Target, a DUF930 domain-containing protein from Chelatococcus reniformis (possibly one domain of it): MIRMAVLAMGVTLLGVAQAAAESHLDHVLKRLEPDSRFNQVCDMAAMAAIGKSEAGLRPDRAMLDAAGPVKRVGDTATGEGAVIRSKGHWYGLSFVCETTPDRMRVRSFDYKLLGEIPQSKWEELGLWR

Starting design, an 85-residue minibinder: MMSEPQRLFELARKAIEEGDLEAARKYLRELREVIEENPDISEEEIASIADKFLDILKEKGLSGDKVMKNMGDFLIQYLAKKEAQ

A model of the two together, with the target as the first chain:
Amino acid sequence: MIRMAVLAMGVTLLGVAQAAAESHLDHVLKRLEPDSRFNQVCDMAAMAAIGKSEAGLRPDRAMLDAAGPVKRVGDTATGEGAVIRSKGHWYGLSFVCETTPDRMRVRSFDYKLLGEIPQSKWEELGLWR
Amino acid sequence: MMSEPQRLFELARKAIEEGDLEAARKYLRELREVIEENPDISEEEIASIADKFLDILKEKGLSGDKVMKNMGDFLIQYLAKKEAQ
Repeated sequence: MIRMAVLAMGVTLLGVAQAAAESHLDHVLKRLEPDSRFNQVCDMAAMAAIGKSEAGLRPDRAMLDAAGPVKRVGDTATGEGAVIRSKGHWYGLSFVCETTPDRMRVRSFDYKLLGEIPQSKWEELGLWR
Repeated sequence: MMSEPQRLFELARKAIEEGDLEAARKYLRELREVIEENPDISEEEIASIADKFLDILKEKGLSGDKVMKNMGDFLIQYLAKKEAQ
């Protein structure tokens, strides 16, 4: 009872306050040109959305413009040539990504998986294991 | 002494400065492999390399080169993974 409440809480709260500083990722993102930042946050959203929704996938790379162009209109980007890597394999997808106006956050990310990219195509697309 | 990631980054940076983009791409590929094989590399070291590399790409107008862009994207996505741990 008392053991749970007393000792760890104060130290943990002080550590949380320090974590409120700007992250390294946010620092790097802020230095990017807005179009590049748009691409980066959408790439990250693809990995997060697919990792959440697809039980067998744990994405660790995304390239939303690898096999085709990305079209941007306002705060929305779309594409049909996106790829993600999971466990040493690459998969194609189409997507719709919407960001905040400052391009720091993704408001929504929707996608459709198109299947595995055969290894014979990896070099031409700039992909590695 | 420099870490191996820092050494490989310096070799890539010097190759870019000299206009030897083929050598630069080789060193960047090696750098990526070392980073992916070394889970102990710190978030601070990855962020520092990413910042410096993005500065070079902007300065040299190389953001449109496919290998250079892909390497910049890799560094940022790897940094995001480290921060999410």

The site on the target has a hydrophobic patch (L25, V28, L32, M44 and M47) alongside polar and charged residues, including H24, R31, Q40, D43 and R61. Binder helix 4 lies across this patch, helix 3 meets target H24, R31 and L32, and helix 2 reaches target R85 and W128.

All structures and outcomes here are computer predictions, and none has been tested in the laboratory. Each variant is made from, and compared with, the parent sequence, meaning the best design so far. Residues below belong to the binder unless marked as the target's.

## Variant 1: D73A

D73, on helix 4, hydrogen-bonds to target Q40 but sits near the like charge of target D43. With alanine there, computed binding is about the same, and the parent sequence stays.

A73 only grazes target Q40 and R61, while A50 and N70 gain contacts with target V28 and M63, respectively. Losing a hydrogen bond and relieving a repulsion may roughly cancel.

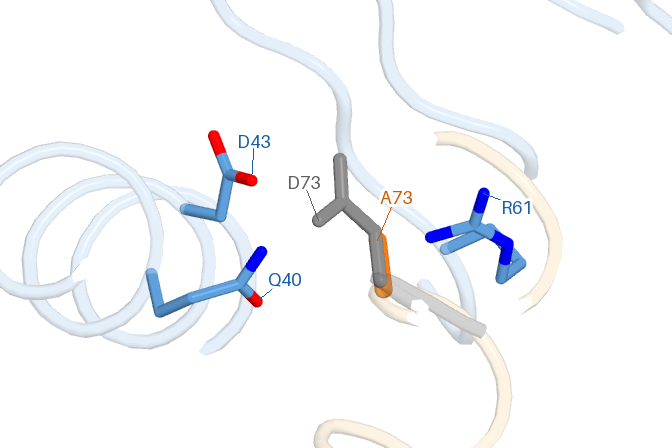
D73A near target Q40, D43 and R61, with the old side chain in gray, the new one in orange and target residues in blue. Throughout, dashed lines are the polar contacts of just the one model drawn; the description keeps to bonds found in a majority of the models.

## Variant 2: L79M+E83N

On helix 4, L79 rests against target H24 and L25, while E83 hydrogen-bonds to their backbone and touches the leucine. Computed binding goes down.

M79 keeps its contacts and adds target V28, but N83 loses the hydrogen bonds and scarcely reaches target L25. Asparagine may be too short, though the two mutations cannot be judged separately.

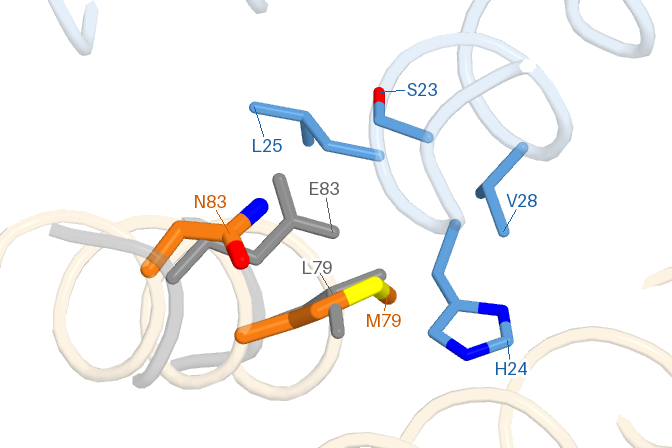
L79M+E83N beside target S23, H24, L25 and V28.

## Variant 3: Y78A

Y78, on helix 4, has no consistent contact with the target. The alanine variant is more likely to bind, by the model, and becomes the parent sequence.

A78 makes no lasting contact either, so the contacts do not explain the gain.

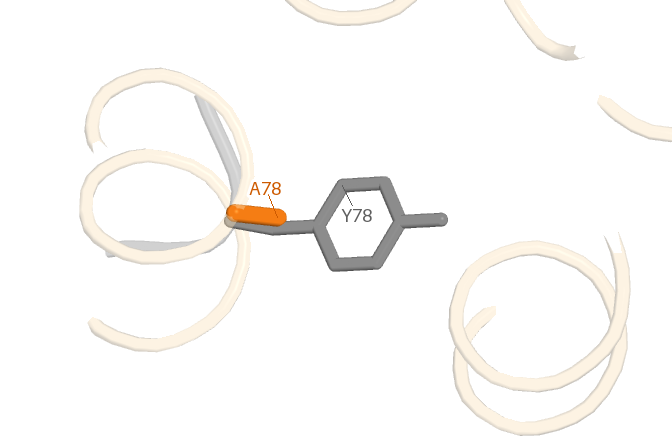
Y78A, with no target residue near enough to draw.

## Variant 4: E43D+E83L

E43, on helix 3, leans on target H24, and E83 bonds to the backbone of target H24 and L25. Replacing both sends computed binding sharply down.

Binder D43 forms a hydrogen bond to target H24. L83 still touches target L25, but its side chain cannot hydrogen-bond. As in variant 2, the missing backbone bonds are a plausible cause, although neither variant isolates them.

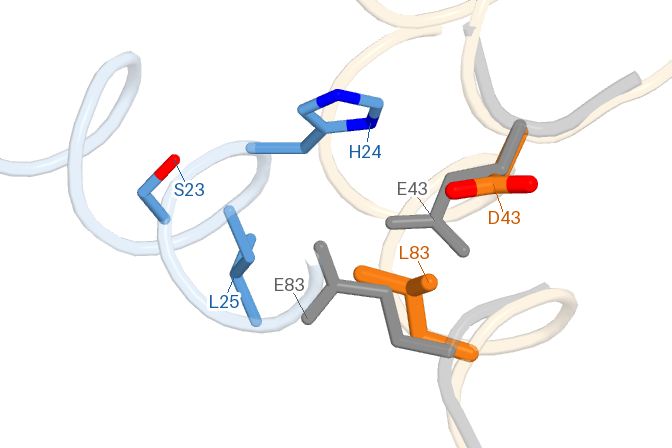
E43D+E83L with target S23, H24 and L25.

## Variant 5: Q77N

Q77, on helix 4, hydrogen-bonds to target D43, R61 and the backbone of A62, and packs against target M47 and R61. With asparagine, the design is far less likely to bind, by the model.

N77 trades this network for a hydrogen bond to target Q40. D73 loses its own bond to that residue, and A80 loses contact with target M44. One methylene shorter, the amide probably cannot reach its former partners.

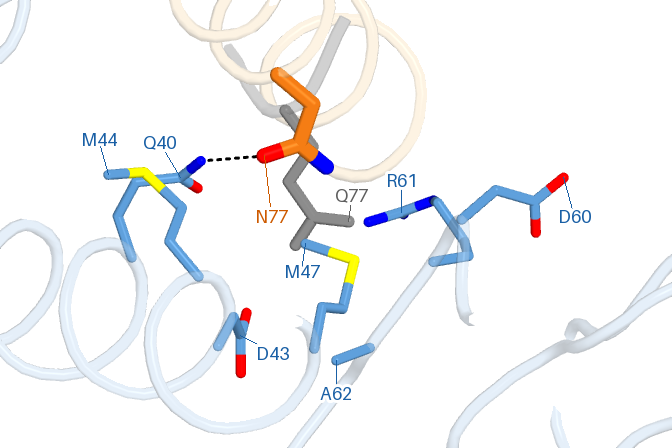
Q77N among target Q40, D43, M47, R61 and A62.

## Variant 6: L79I

In the current parent sequence, L79 touches target H24, L25 and V28. Isoleucine leaves computed binding essentially unchanged and is not kept.

I79 retains target H24 and L25 but loses V28, suggesting that this last contact matters little.

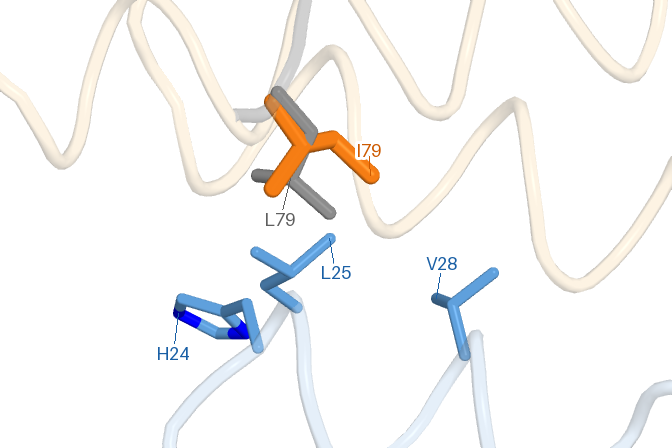
L79I against target H24, L25 and V28.

## Variant 7: E36W

E36, on helix 2, forms a salt bridge with target R85. Tryptophan lowers computed binding.

W36 lies against target R85 and hydrogen-bonds to target D60. These contacts apparently do not repay the lost charge pair, or the bulky ring may fit poorly.

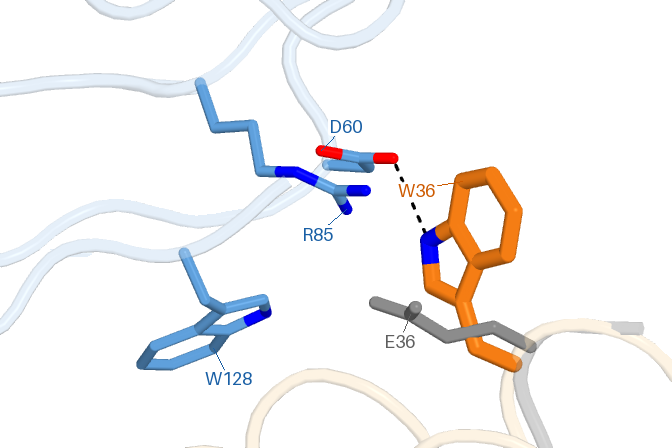
E36W near target D60, R85 and W128.

## Variant 8: L54H

L54, on helix 3, makes a hydrophobic contact with target L32. The model finds the histidine variant about as likely to bind, so the parent sequence stands.

H54 still meets target L32, suggesting that a ring can supply similar packing. Elsewhere, gains such as a salt bridge from K58 to target E33 may offset losses such as a backbone hydrogen bond between D51 and target R31.

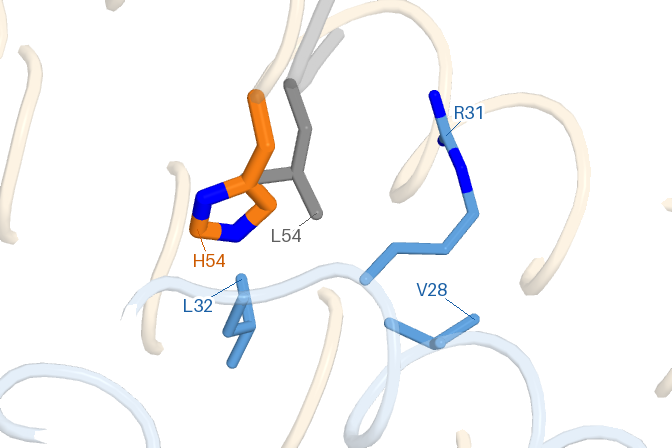
L54H beside target V28, R31 and L32.

## Variant 9: Q77E

Q77 has both an acid, target D43, and a base, target R61, among its hydrogen-bond partners. With glutamate, computed binding falls steeply.

E77 preserves the packing against target M47 and R61 and forms a salt bridge with the arginine, but puts a negative charge beside target D43. Charged glutamate also cannot donate hydrogen bonds, so matching glutamine's length seems insufficient.

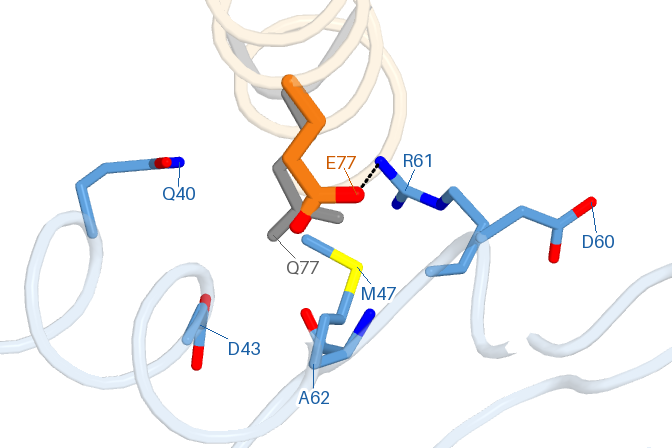
Q77E among target D43, M47, R61 and A62.

## Variant 10: E44Q

E44, on helix 3, touches target H24. Computed binding holds about level with glutamine, and the mutation is not carried forward.

Q44 makes the same contact, while D51 loses a hydrogen bond to target H27. The charge at position 44 appears dispensable.

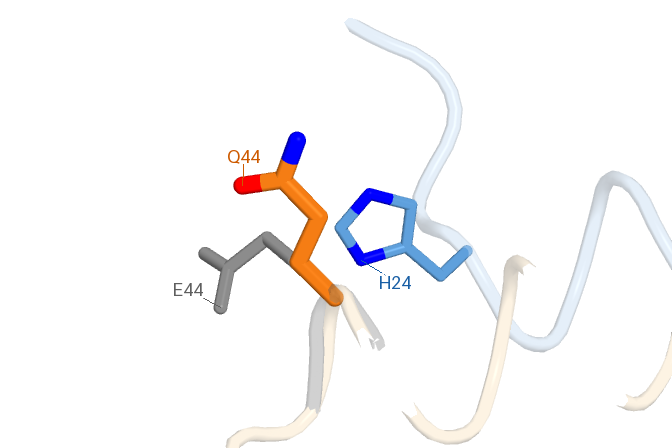
E44Q next to target H24.

## Variant 11: E44F+Q77K

E44 rests on target H24, while Q77 links target D43, R61 and A62. This pair of mutations makes the design much less likely to bind, by the model.

F44 stays against target H24. K77 forms a salt bridge with target D43, bonds to target Q40 and touches target M47, but loses target R61 and A62. Lysine probably serves only the acidic side of this pocket, though F44 may share the blame.

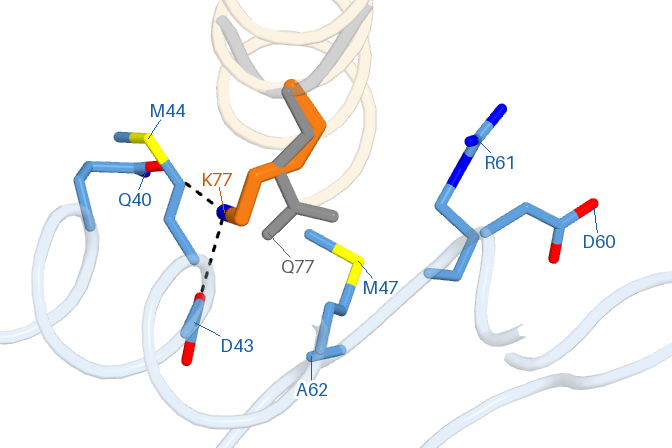
Q77K among target Q40, D43, M47, R61 and A62.

## Variant 12: L54K+L79I

L54 contacts target L32, and L79 contacts target H24, L25 and V28. Together, the mutations bring computed binding down.

I79 again loses target V28. K54 packs against target R31 and L32 and bonds to the arginine's backbone, but brings two positive charges together. Since L79I alone is neutral, the lysine is the likelier cause, perhaps through repulsion.

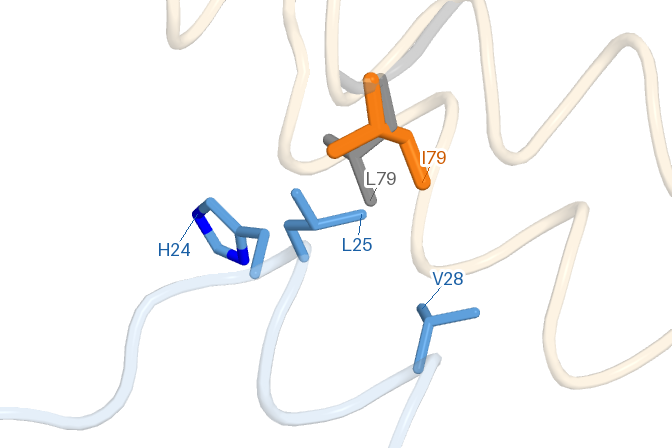
L79I with target H24, L25 and V28.

## Variant 13: R32K+D51T

R32, on helix 2, lies against target W128. D51, on helix 3, hydrogen-bonds to target H27 and holds target R31 through a salt bridge and a backbone hydrogen bond. The variant is less likely to bind, by the model.

K32 hardly reaches the tryptophan, and T51 merely rests against target R31. Either the reduced packing or the lost polar bonds could account for the decline.

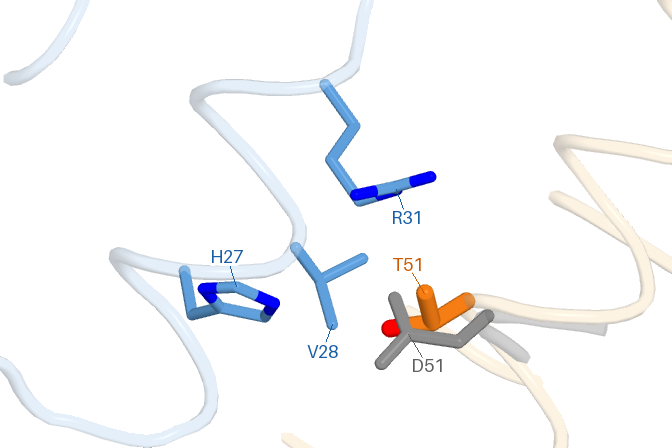
D51T near target H27, V28 and R31.

## Variant 14: E36Q+D51N

E36 and D51 form salt bridges with target R85 and R31, respectively, and each acid now becomes its amide. Computed binding goes up, and this variant becomes the parent sequence.

Q36 hydrogen-bonds to target W128, while N51 holds target R31 through side-chain and backbone hydrogen bonds. L54 shifts from target L32 to R31, K81 gains contact with target D60, and K69 loses a salt bridge to target D65. Neutral amides may keep useful bonds while costing less to remove from water, but neither mutation can be credited alone.

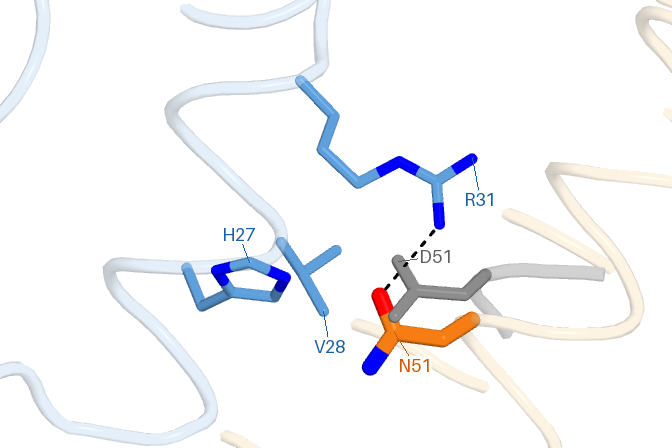
D51N near target H27, V28 and R31.

## Variant 15: D40E

D40 sits in a binder loop without a stable target contact. Lengthening it to glutamate makes little difference to computed binding, and the parent sequence is retained.

E40 also stays clear of the target, which probably explains the tolerance, although Q77 loses its hydrogen bond to target R61.

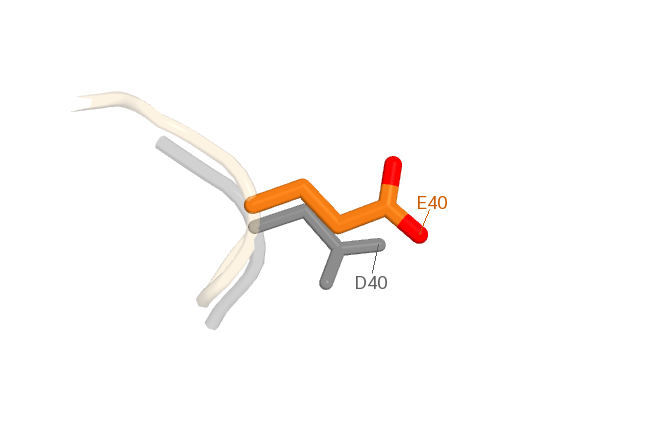
D40E, with no target residue within drawing distance.

## Variant 16: Q36E+D73A

Q36 hydrogen-bonds to target W128, and D73 both bonds to and touches target Q40. With both replaced, computed binding drops.

E36 regains its salt bridge with target R85, and A73 only brushes target Q40 and R61. L54 recovers target L32, but Q77 loses its bond to target D43 and K81 leaves target D60. D73A is neutral in variant 1, which hints that position 36 matters here, but the parent sequence has changed since then.

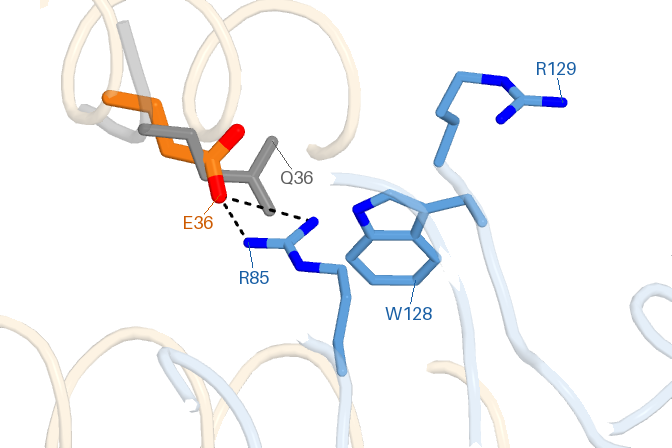
Q36E beside target R85, W128 and R129.

## Variant 17: E43W

E43 packs against target H24. By the model, tryptophan makes the design less likely to bind.

W43 touches the same histidine, so the contacts offer no clear reason for the loss.

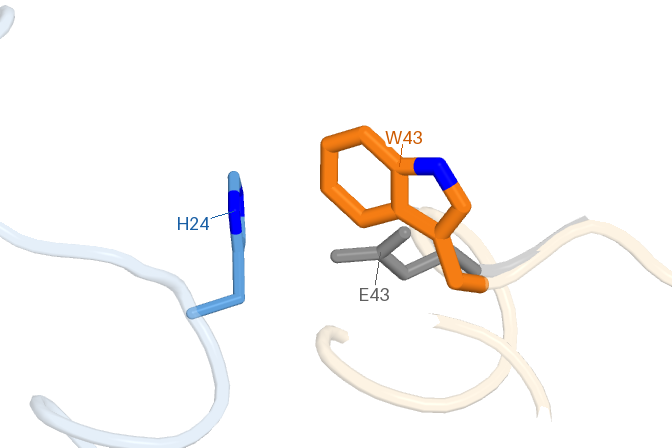
E43W next to target H24.

## The final design and what the target wants

The best design is variant 14, carrying E36Q+D51N+Y78A: MMSEPQRLFELARKAIEEGDLEAARKYLRELREVIQENPDISEEEIASIANKFLDILKEKGLSGDKVMKNMGDFLIQALAKKEAQ

By the model, it is far more likely to bind than the starting design, and its interface is predicted with confidence.

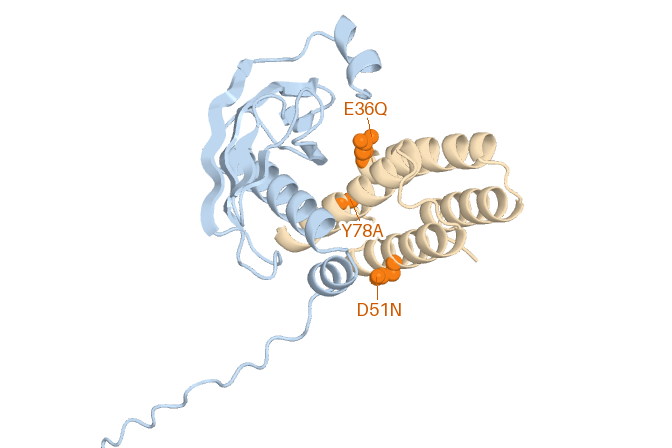
The final complex, with the target in pale blue, the binder in pale orange and side chains that differ from the start as orange spheres.

The predictions favor an interface built on helix 4, with glutamine at position 77. Its length and its ability to both donate and accept hydrogen bonds appear to suit target D43, R61 and A62. Nearby, F74 rests on target R61, and I76 and A80 cover the hydrophobic patch, though none of these is varied. Position 79 accepts leucine or isoleucine. Glutamate at 83 seems worth keeping for its bonds to the backbone of target H24 and L25, on evidence from paired mutations only.

On helices 2 and 3, the predictions favor the neutral amides Q36 and N51 together, facing target W128 and R31. They also prefer alanine to tyrosine at 78, a position without direct contacts.

The model argues against shortening or charging residue 77 and against tryptophan at 36 or 43. Less certainly, it disfavors a positive charge at 54 beside target R31, and giving up both the packing of R32 and the polar bonds at 51. Every variant that creates a salt bridge at a mutated position has lower computed binding, so a charge pair is best judged along with its neighbors and the hydrogen bonds it replaces.